Mutating a minibinder against a Bacteroidota CBS domain protein

The target is a CBS domain-containing protein from Bacteroidota. Its site is a mostly helical surface, rich in hydrophobic side chains, that also offers charged residues and loop histidines.

Target sequence: MNRKSKVSEIMAEKLIVADSHNSFTQIMDFFTRSKIHHLPITQNNKIIGIVSLSDVIRYLGRVLEEGKTTSISEISSGFSLDSVMTKNPYCLKTTDTIESAFEEISKGGFHALPIIKDDETLVGIVTAIDLVRWYDQMM

Starting minibinder, 75 residues: QEERFSFPSGLTREEEELLRKLAEELHDEEMKEMFRSLSPEEKNELVRAAQSGNIFVFLLTVGKILAKYRRAQRQ

Co-folded model of the target and the binder:
Amino acid sequence: MNRKSKVSEIMAEKLIVADSHNSFTQIMDFFTRSKIHHLPITQNNKIIGIVSLSDVIRYLGRVLEEGKTTSISEISSGFSLDSVMTKNPYCLKTTDTIESAFEEISKGGFHALPIIKDDETLVGIVTAIDLVRWYDQMM
Amino acid sequence: QEERFSFPSGLTREEEELLRKLAEELHDEEMKEMFRSLSPEEKNELVRAAQSGNIFVFLLTVGKILAKYRRAQRQ
């Protein structure tokens, strides 16, 4: 198995990203249009966080447990990317190996790793599922 | 049709596998435990939401089940 290959060879490059100006309903639309269940959050083209489906579910579970209504308006008005996202996610560089991606996902419990350039520009994302698919193709 | 095991929920094998995959995808210990304790009604509701193609319906469905699960854990 050639795990010396670079993450840039398997990363998703056509990214849908969000920022602090995006509403809850816009975030849901981005998840609908993206086949990646992790949404990078950027500021000035640099990654500041990542939102997963689990993060949204935790938010909804908290709101609903507190007895709040399920209206889209009320869910949206209480929603904040800053309060929901995983801040400062661990990132890999385009030159990092697929083996290192396996190691970081295993070690850190991460499910998605943003891929950045040396100037910290976000250029891709690799998920645990991407790594599993790559492994299956090599067998 | 493929061989199927009769689960307490009445789901097909494909539907049970979908639920298992969803639990793994969420990668959260509380949610994994919640998935193990789903009622037959909750399993059916979740499968329908997952198959609807509407991500908000899915997330809201899981969120409602999670809220109910958390309330039950505190009693």

Nothing here is measured: the structures are computed, and every effect on binding is a prediction drawn from them. Mutations are always in the binder, and each step is compared with the working design, meaning the best one so far.

Step 1. Gly63 to Ala adds a methyl group in helix 4, where the glycine only grazes target Ile57, Leu60, Gly61 and Leu64. The mutation is computed to be favorable and joins the working design. Ala63 rests against target Leu60 and binder Phe56 reaches target Ile75, although binder Ala67 loses its contacts. The methyl probably fills a small gap, and alanine also suits a helix better than glycine.

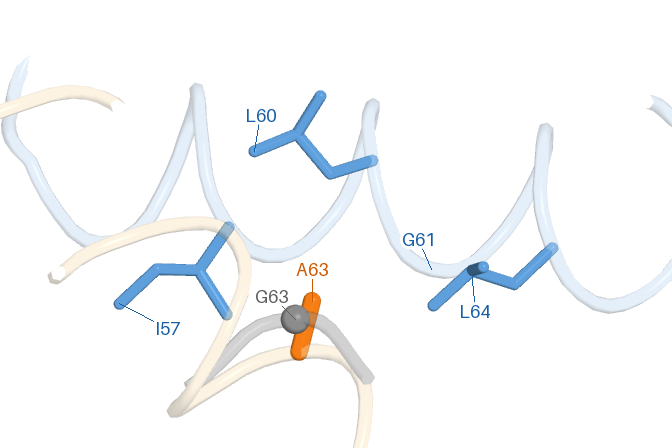
Gly63 to Ala beside target Ile57, Leu60, Gly61 and Leu64, with the old residue gray, the new one orange and the target's residues blue. Each close-up shows one of several predicted models, with close polar atoms joined by dashes; the discussion ignores those that don't recur across predictions.

Step 2. Ile55 to Leu comes with Leu60 to Gln. Ile55 touches target Met28 and Phe31, while binder Leu60 meets target Leu60 and Thr70. Predicted binding is much weaker, and the pair is dropped. Leu55 holds only target Phe31, and Gln60 hardly reaches the surface. A polar amide replacing a hydrophobic contact is a plausible cause, though the mutations are not separated.

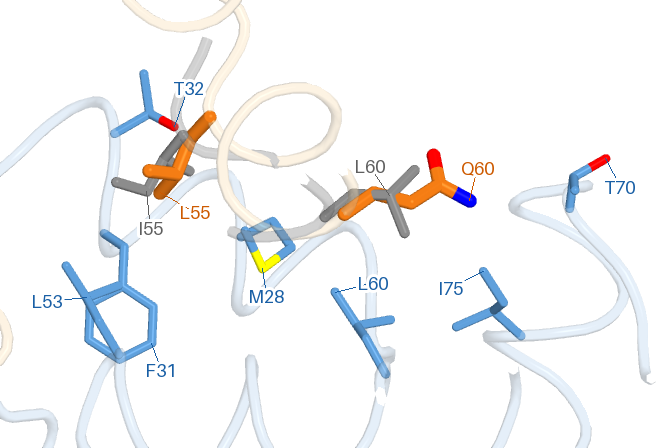
Ile55 to Leu and Leu60 to Gln, with target Met28, Phe31, Leu60 and Thr70.

Step 3. Met31 to Tyr changes a helix 2 residue lying on target Ser54 and Ile57, and Phe56 to Tyr changes a ring among target Phe24, Met28, Ile72 and Ile75. The result is a large predicted loss, so neither is kept. The binder shifts, Tyr31 finds no lasting partner, and Tyr56 trades target Ile75 for Thr25. Either a rigid ring at 31 or a hydroxyl in the oily patch at 56 could be responsible.

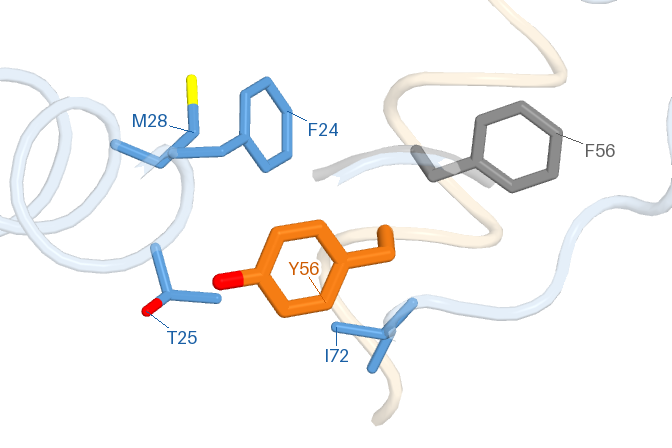
Phe56 to Tyr near target Phe24, Thr25, Met28 and Ile72, with the old binder overlaid on the new pose.

Step 4. Glu25 to Lys reverses the charge of a helix 1 residue that leans on target His37 and hydrogen bonds to it. This variant is predicted to bind far more weakly and is discarded. Lys25 only brushes the histidine. Lysine's side chain cannot accept a hydrogen bond as glutamate's can, which likely contributes.

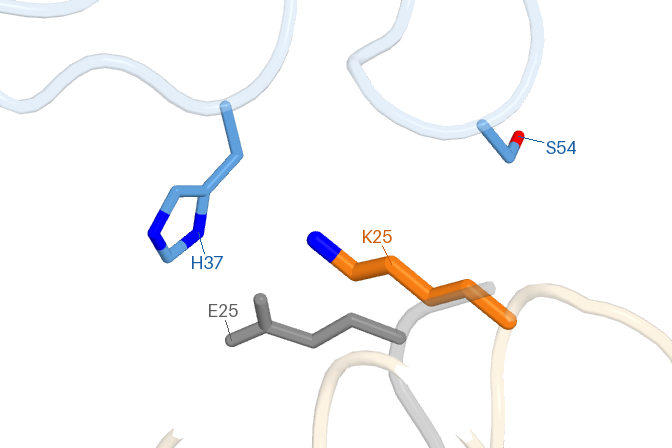
Glu25 to Lys near target His37 and Ser54, with the old binder overlaid on the new pose.

Step 5. Met31 to Phe is paired with Lys64 to Glu. The methionine contacts target Ser54 and Ile57, and the lysine lies along target Leu64. The pair is computed to be strongly unfavorable and is set aside. No reliable bound arrangement emerges, so contacts cannot explain it. Both aromatic replacements at 31 accompany losses, but each comes with another mutation.

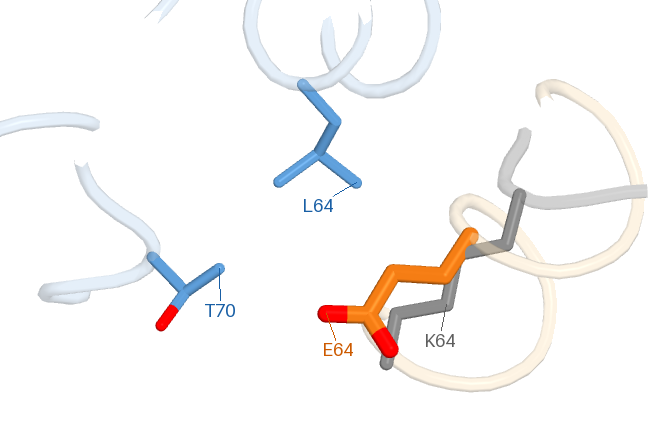
Lys64 to Glu, with target Leu64 and Thr70.

Step 6. Ile55 to Leu returns, now with Ala67 to Val. Ile55 sits on target Met28 and Phe31, whereas Ala67 has no consistent contact. The variant is predicted to bind more tightly, and both mutations enter the working design. Val67 covers target Gly61, Leu64 and Glu65, Leu55 retains target Phe31, and binder Glu30 gains a salt bridge to target Arg58. Valine's added packing may drive the gain, though it is not isolated. Since Leu55 is tolerated here, Gln60 becomes the likelier problem in step 2.

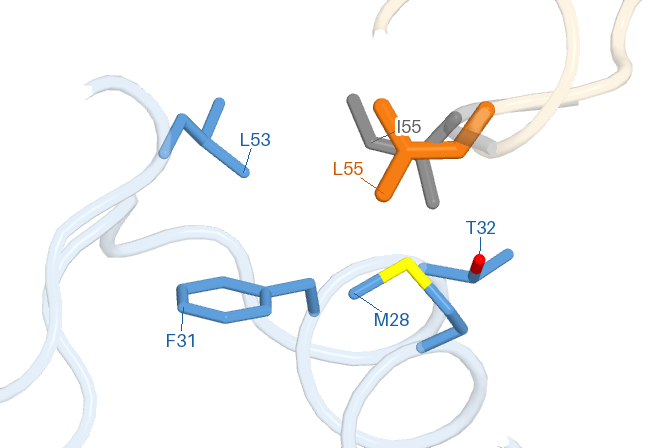
Ile55 to Leu among target Met28, Phe31, Thr32 and Leu53.

Step 7. Leu59 to Tyr enlarges a side chain nestled among target Met28, Leu53, Val56 and Ile57. Predicted binding is far weaker, so leucine stays. Tyr59 loses target Val56, and binder Leu26 and Leu55 slip off target Ile57 and Phe31 respectively. The long, polar-tipped ring probably fits this hydrophobic cluster poorly and displaces its neighbors.

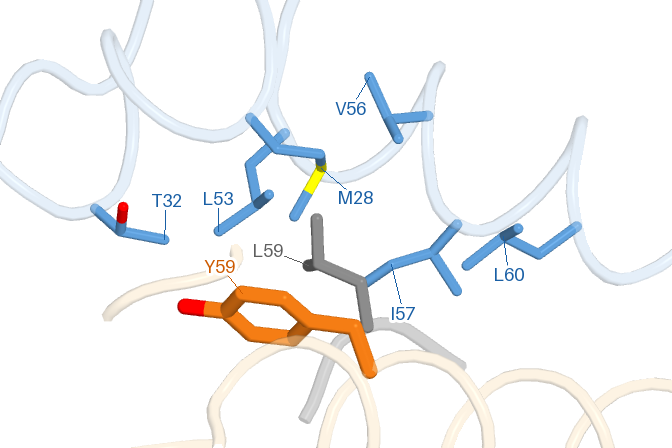
Leu59 to Tyr among target Met28, Leu53, Val56 and Ile57.

Step 8. Ala63 to Met and Lys64 to Leu alter adjacent residues, the first touching target Ile57 and Leu60, the second target Leu64. A large predicted loss rules the pair out. The binder can no longer be placed with confidence. Methionine may overfill the space that suits alanine, but Leu at 64 could also contribute.

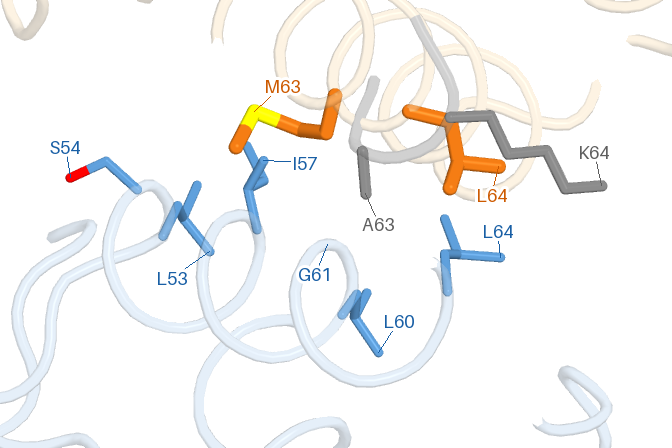
Ala63 to Met and Lys64 to Leu, overlaid on the earlier pose beside target Ile57, Leu60, Gly61 and Leu64.

Step 9. Leu66 to Glu accompanies Val67 to Ile. Leu66 just skims target Ile57, while Val67 contacts target Gly61, Leu64 and Glu65. This version is predicted to bind worse and is not kept. Ile67 has the same partners, and binder Arg70 gains a salt bridge to target Glu65, but binder His27 loses its hydrogen bond to target His111. These mixed changes offer no clear explanation.

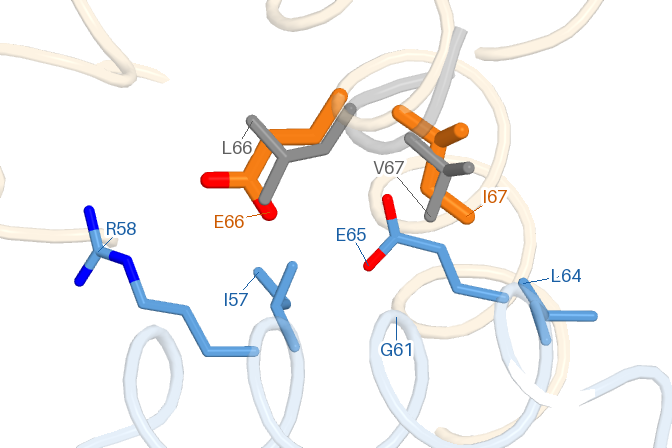
Leu66 to Glu and Val67 to Ile, with target Ile57, Gly61, Leu64 and Glu65.

Step 10. His27 to Glu replaces a loop residue that touches and hydrogen bonds to target His111, and Ser37 to Arg replaces one with no stable target contact. Predicted binding is about the same, and the working design stands. Glu27 still touches target His111 without the hydrogen bond, and Arg37 finds no partner. That bond may therefore be dispensable.

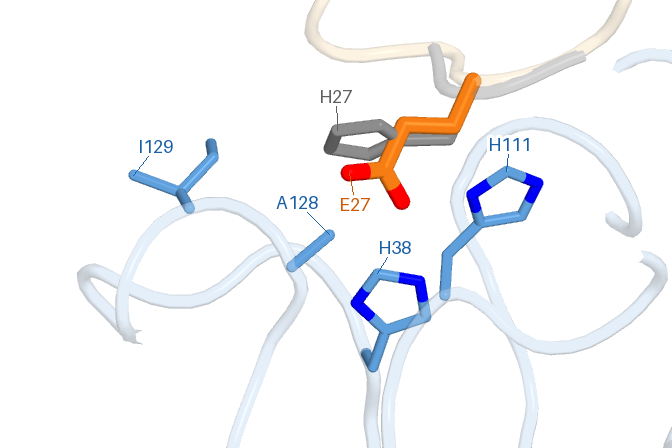
His27 to Glu near target His38, His111, Ala128 and Ile129.

Step 11. Phe56 to Met removes the ring that now contacts target Phe24, Leu60, Ile72 and Ile75. The mutation is computed to be roughly neutral and is not adopted. Met56 reaches the same residues, suggesting that this patch needs hydrophobic bulk more than aromaticity.

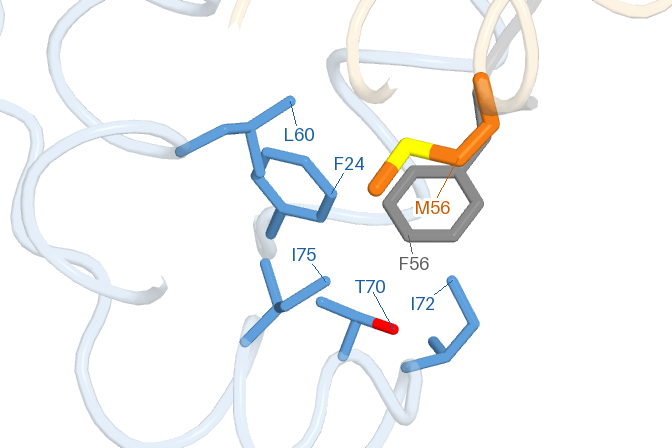
Phe56 to Met among target Phe24, Leu60, Ile72 and Ile75.

Step 12. Leu55 to Met lengthens the side chain resting on target Phe31. There is no clear predicted gain or loss, so Leu55 remains. Met55 adds contacts with target Thr32 and Leu53, including a backbone hydrogen bond to the threonine. Losses elsewhere, such as the bridge from binder Glu30 to target Arg58, may cancel the benefit.

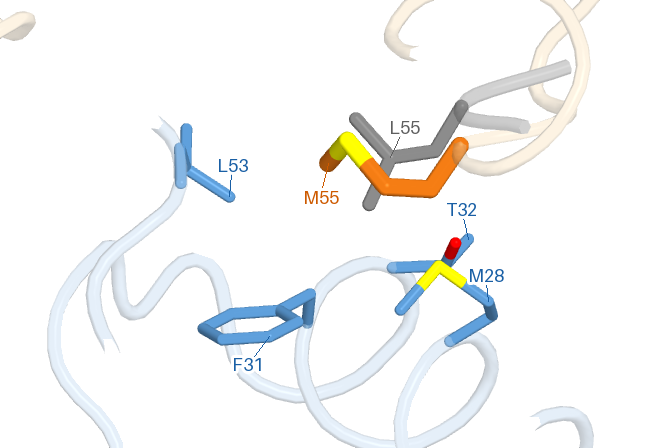
Leu55 to Met among target Met28, Phe31, Thr32 and Leu53.

Step 13. Arg70 to Met removes a positive charge close to target Arg58. Predicted binding is essentially unchanged, and arginine stays. Met70 scarcely touches that residue. Any repulsion between the arginines is presumably small, perhaps because water screens it.

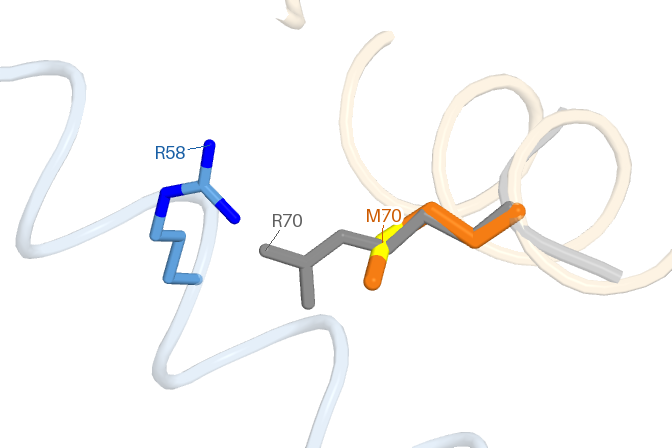
Arg70 to Met beside target Arg58.

Step 14. Leu26 to Arg and Val67 to Arg put charges where leucine meets target Ile57 and valine meets target Gly61, Leu64 and Glu65. The variant is predicted to bind far worse and is rejected. Arg67 forms a salt bridge with target Glu65, but the binder shifts, Arg26 leaves target Ile57, and binder His27 loses target His111. One new charge pair apparently cannot offset the disrupted packing, though neither mutation is tested alone.

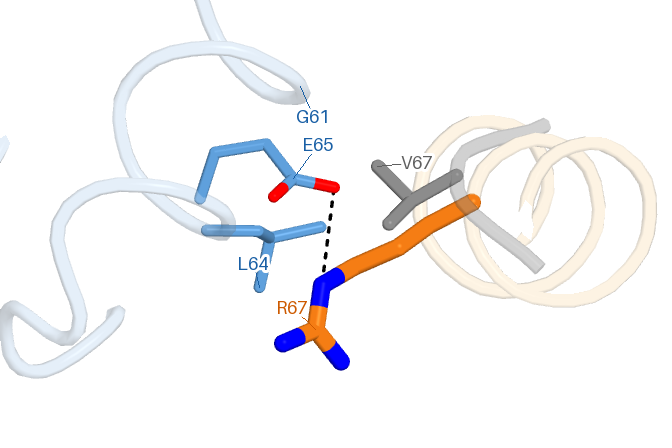
Val67 to Arg beside target Gly61, Leu64 and Glu65.

Step 15. Leu59 to His changes the residue contacting target Met28, Leu53, Val56 and Ile57, while Arg70 to Pro changes the one near target Arg58. Together they are computed to be highly unfavorable and are dropped. The modelled complex is too uncertain to read contacts from. Polar histidine may suit the cluster badly, and proline could disrupt helix 4.

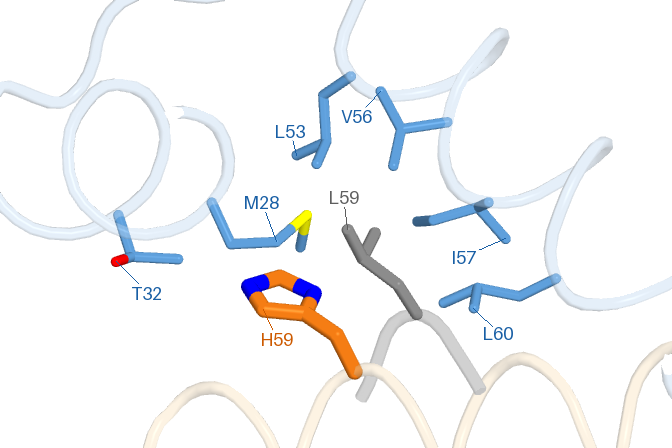
Leu59 to His, with target Met28, Leu53, Val56 and Ile57.

Step 16. Glu30 to Ile replaces a salt bridge partner of target Arg58, and Leu59 to Phe puts a ring where leucine meets target Met28, Leu53, Val56 and Ile57. Predicted binding is much weaker, and neither carries forward. No dependable placement is found. The missing charge may matter, but alongside step 7 this hints that position 59 has trouble housing a ring even without a hydroxyl.

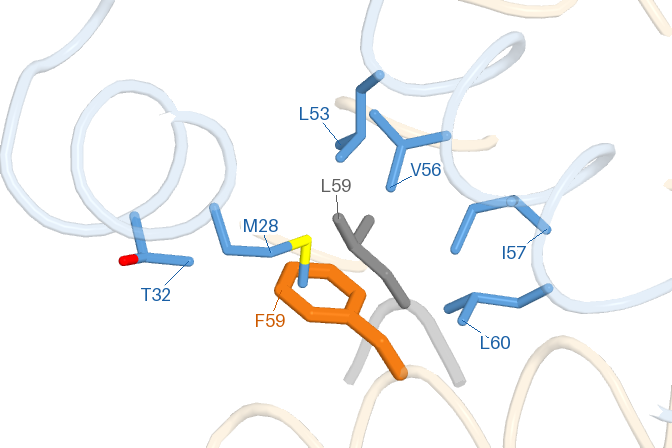
Leu59 to Phe, with target Met28, Leu53, Val56 and Ile57.

Step 17. Met31 to Leu is combined with Phe56 to Asp. Met31 spans target Ser54, Ile57 and Arg58, and Phe56 contacts target Phe24, Leu60, Ile72 and Ile75. The predicted loss is large, so both originals stay. The bound geometry is uncertain. Burying a short, charged side chain in a hydrophobic patch is the likeliest cost, although Leu31 cannot be cleared.

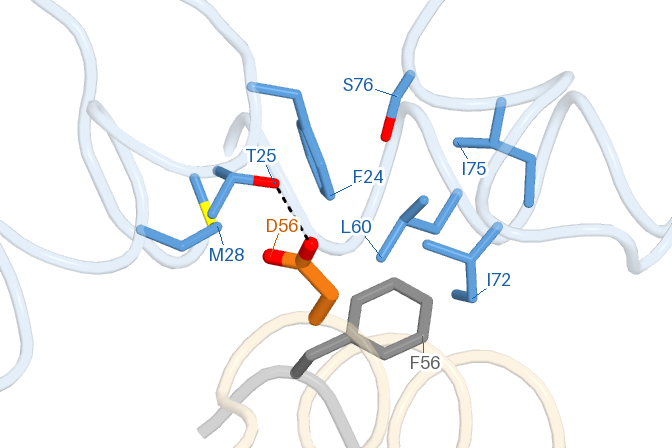
Phe56 to Asp among target Phe24, Leu60, Ile72 and Ile75.

Step 18. His27 to Gln revisits the residue that lies against target His111 and hydrogen bonds to it. The variant is predicted to bind about equally well, and histidine is retained. Gln27 preserves both interactions, probably because its amide can stand in for the ring's polar groups.

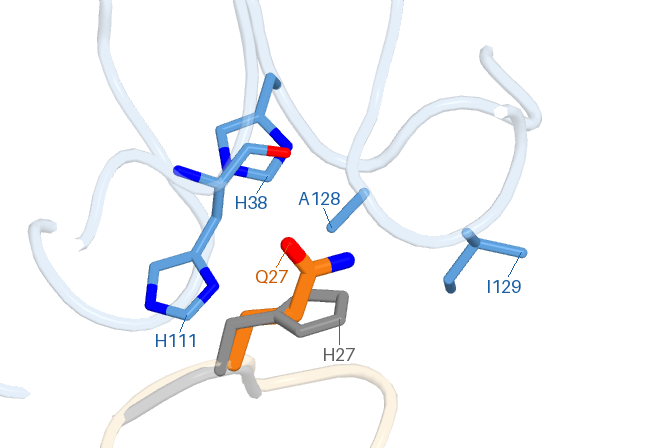
His27 to Gln near target His38, His111, Ala128 and Ile129.

The best design overall is the one from step 6, carrying Ile55 to Leu, Gly63 to Ala and Ala67 to Val. It is predicted to bind far better than the starting design, with a confidently modelled interface.

Final sequence: QEERFSFPSGLTREEEELLRKLAEELHDEEMKEMFRSLSPEEKNELVRAAQSGNLFVFLLTVAKILVKYRRAQRQ

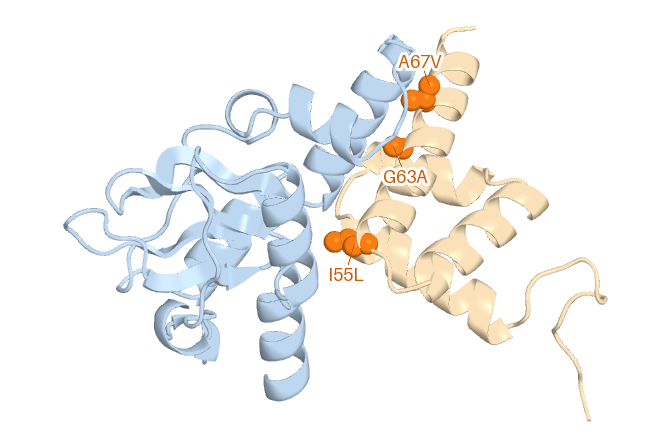
The final complex, with the target pale blue, the binder pale orange and the side chains that differ from the start as orange spheres.

The predictions favor a closely fitted hydrophobic face on binder helix 4. Leu59 sits among target Met28, Leu53, Val56 and Ile57, and every variant with a ring there fares much worse, though only tyrosine is tested alone. Binder position 56 accepts Phe or Met, and 55 accepts Leu or Met, while 60 is best left as leucine. Modest additions of bulk, Ala at 63 and Val at 67, accompany the predicted gains.

Around that face, the predictions favor keeping binder Glu25 against target His37, and binder Leu26 and Met31 against target Ile57. Binder Asp28 and Glu30 pair with target Arg58, while position 27 tolerates Gln or Glu and 70 tolerates Met. The clearest things to avoid are Lys at 25 and Tyr at 59. Paired mutations also argue, less directly, against polar or charged residues at 26, 56 and 60, aromatic rings at 31 and a long side chain at 63.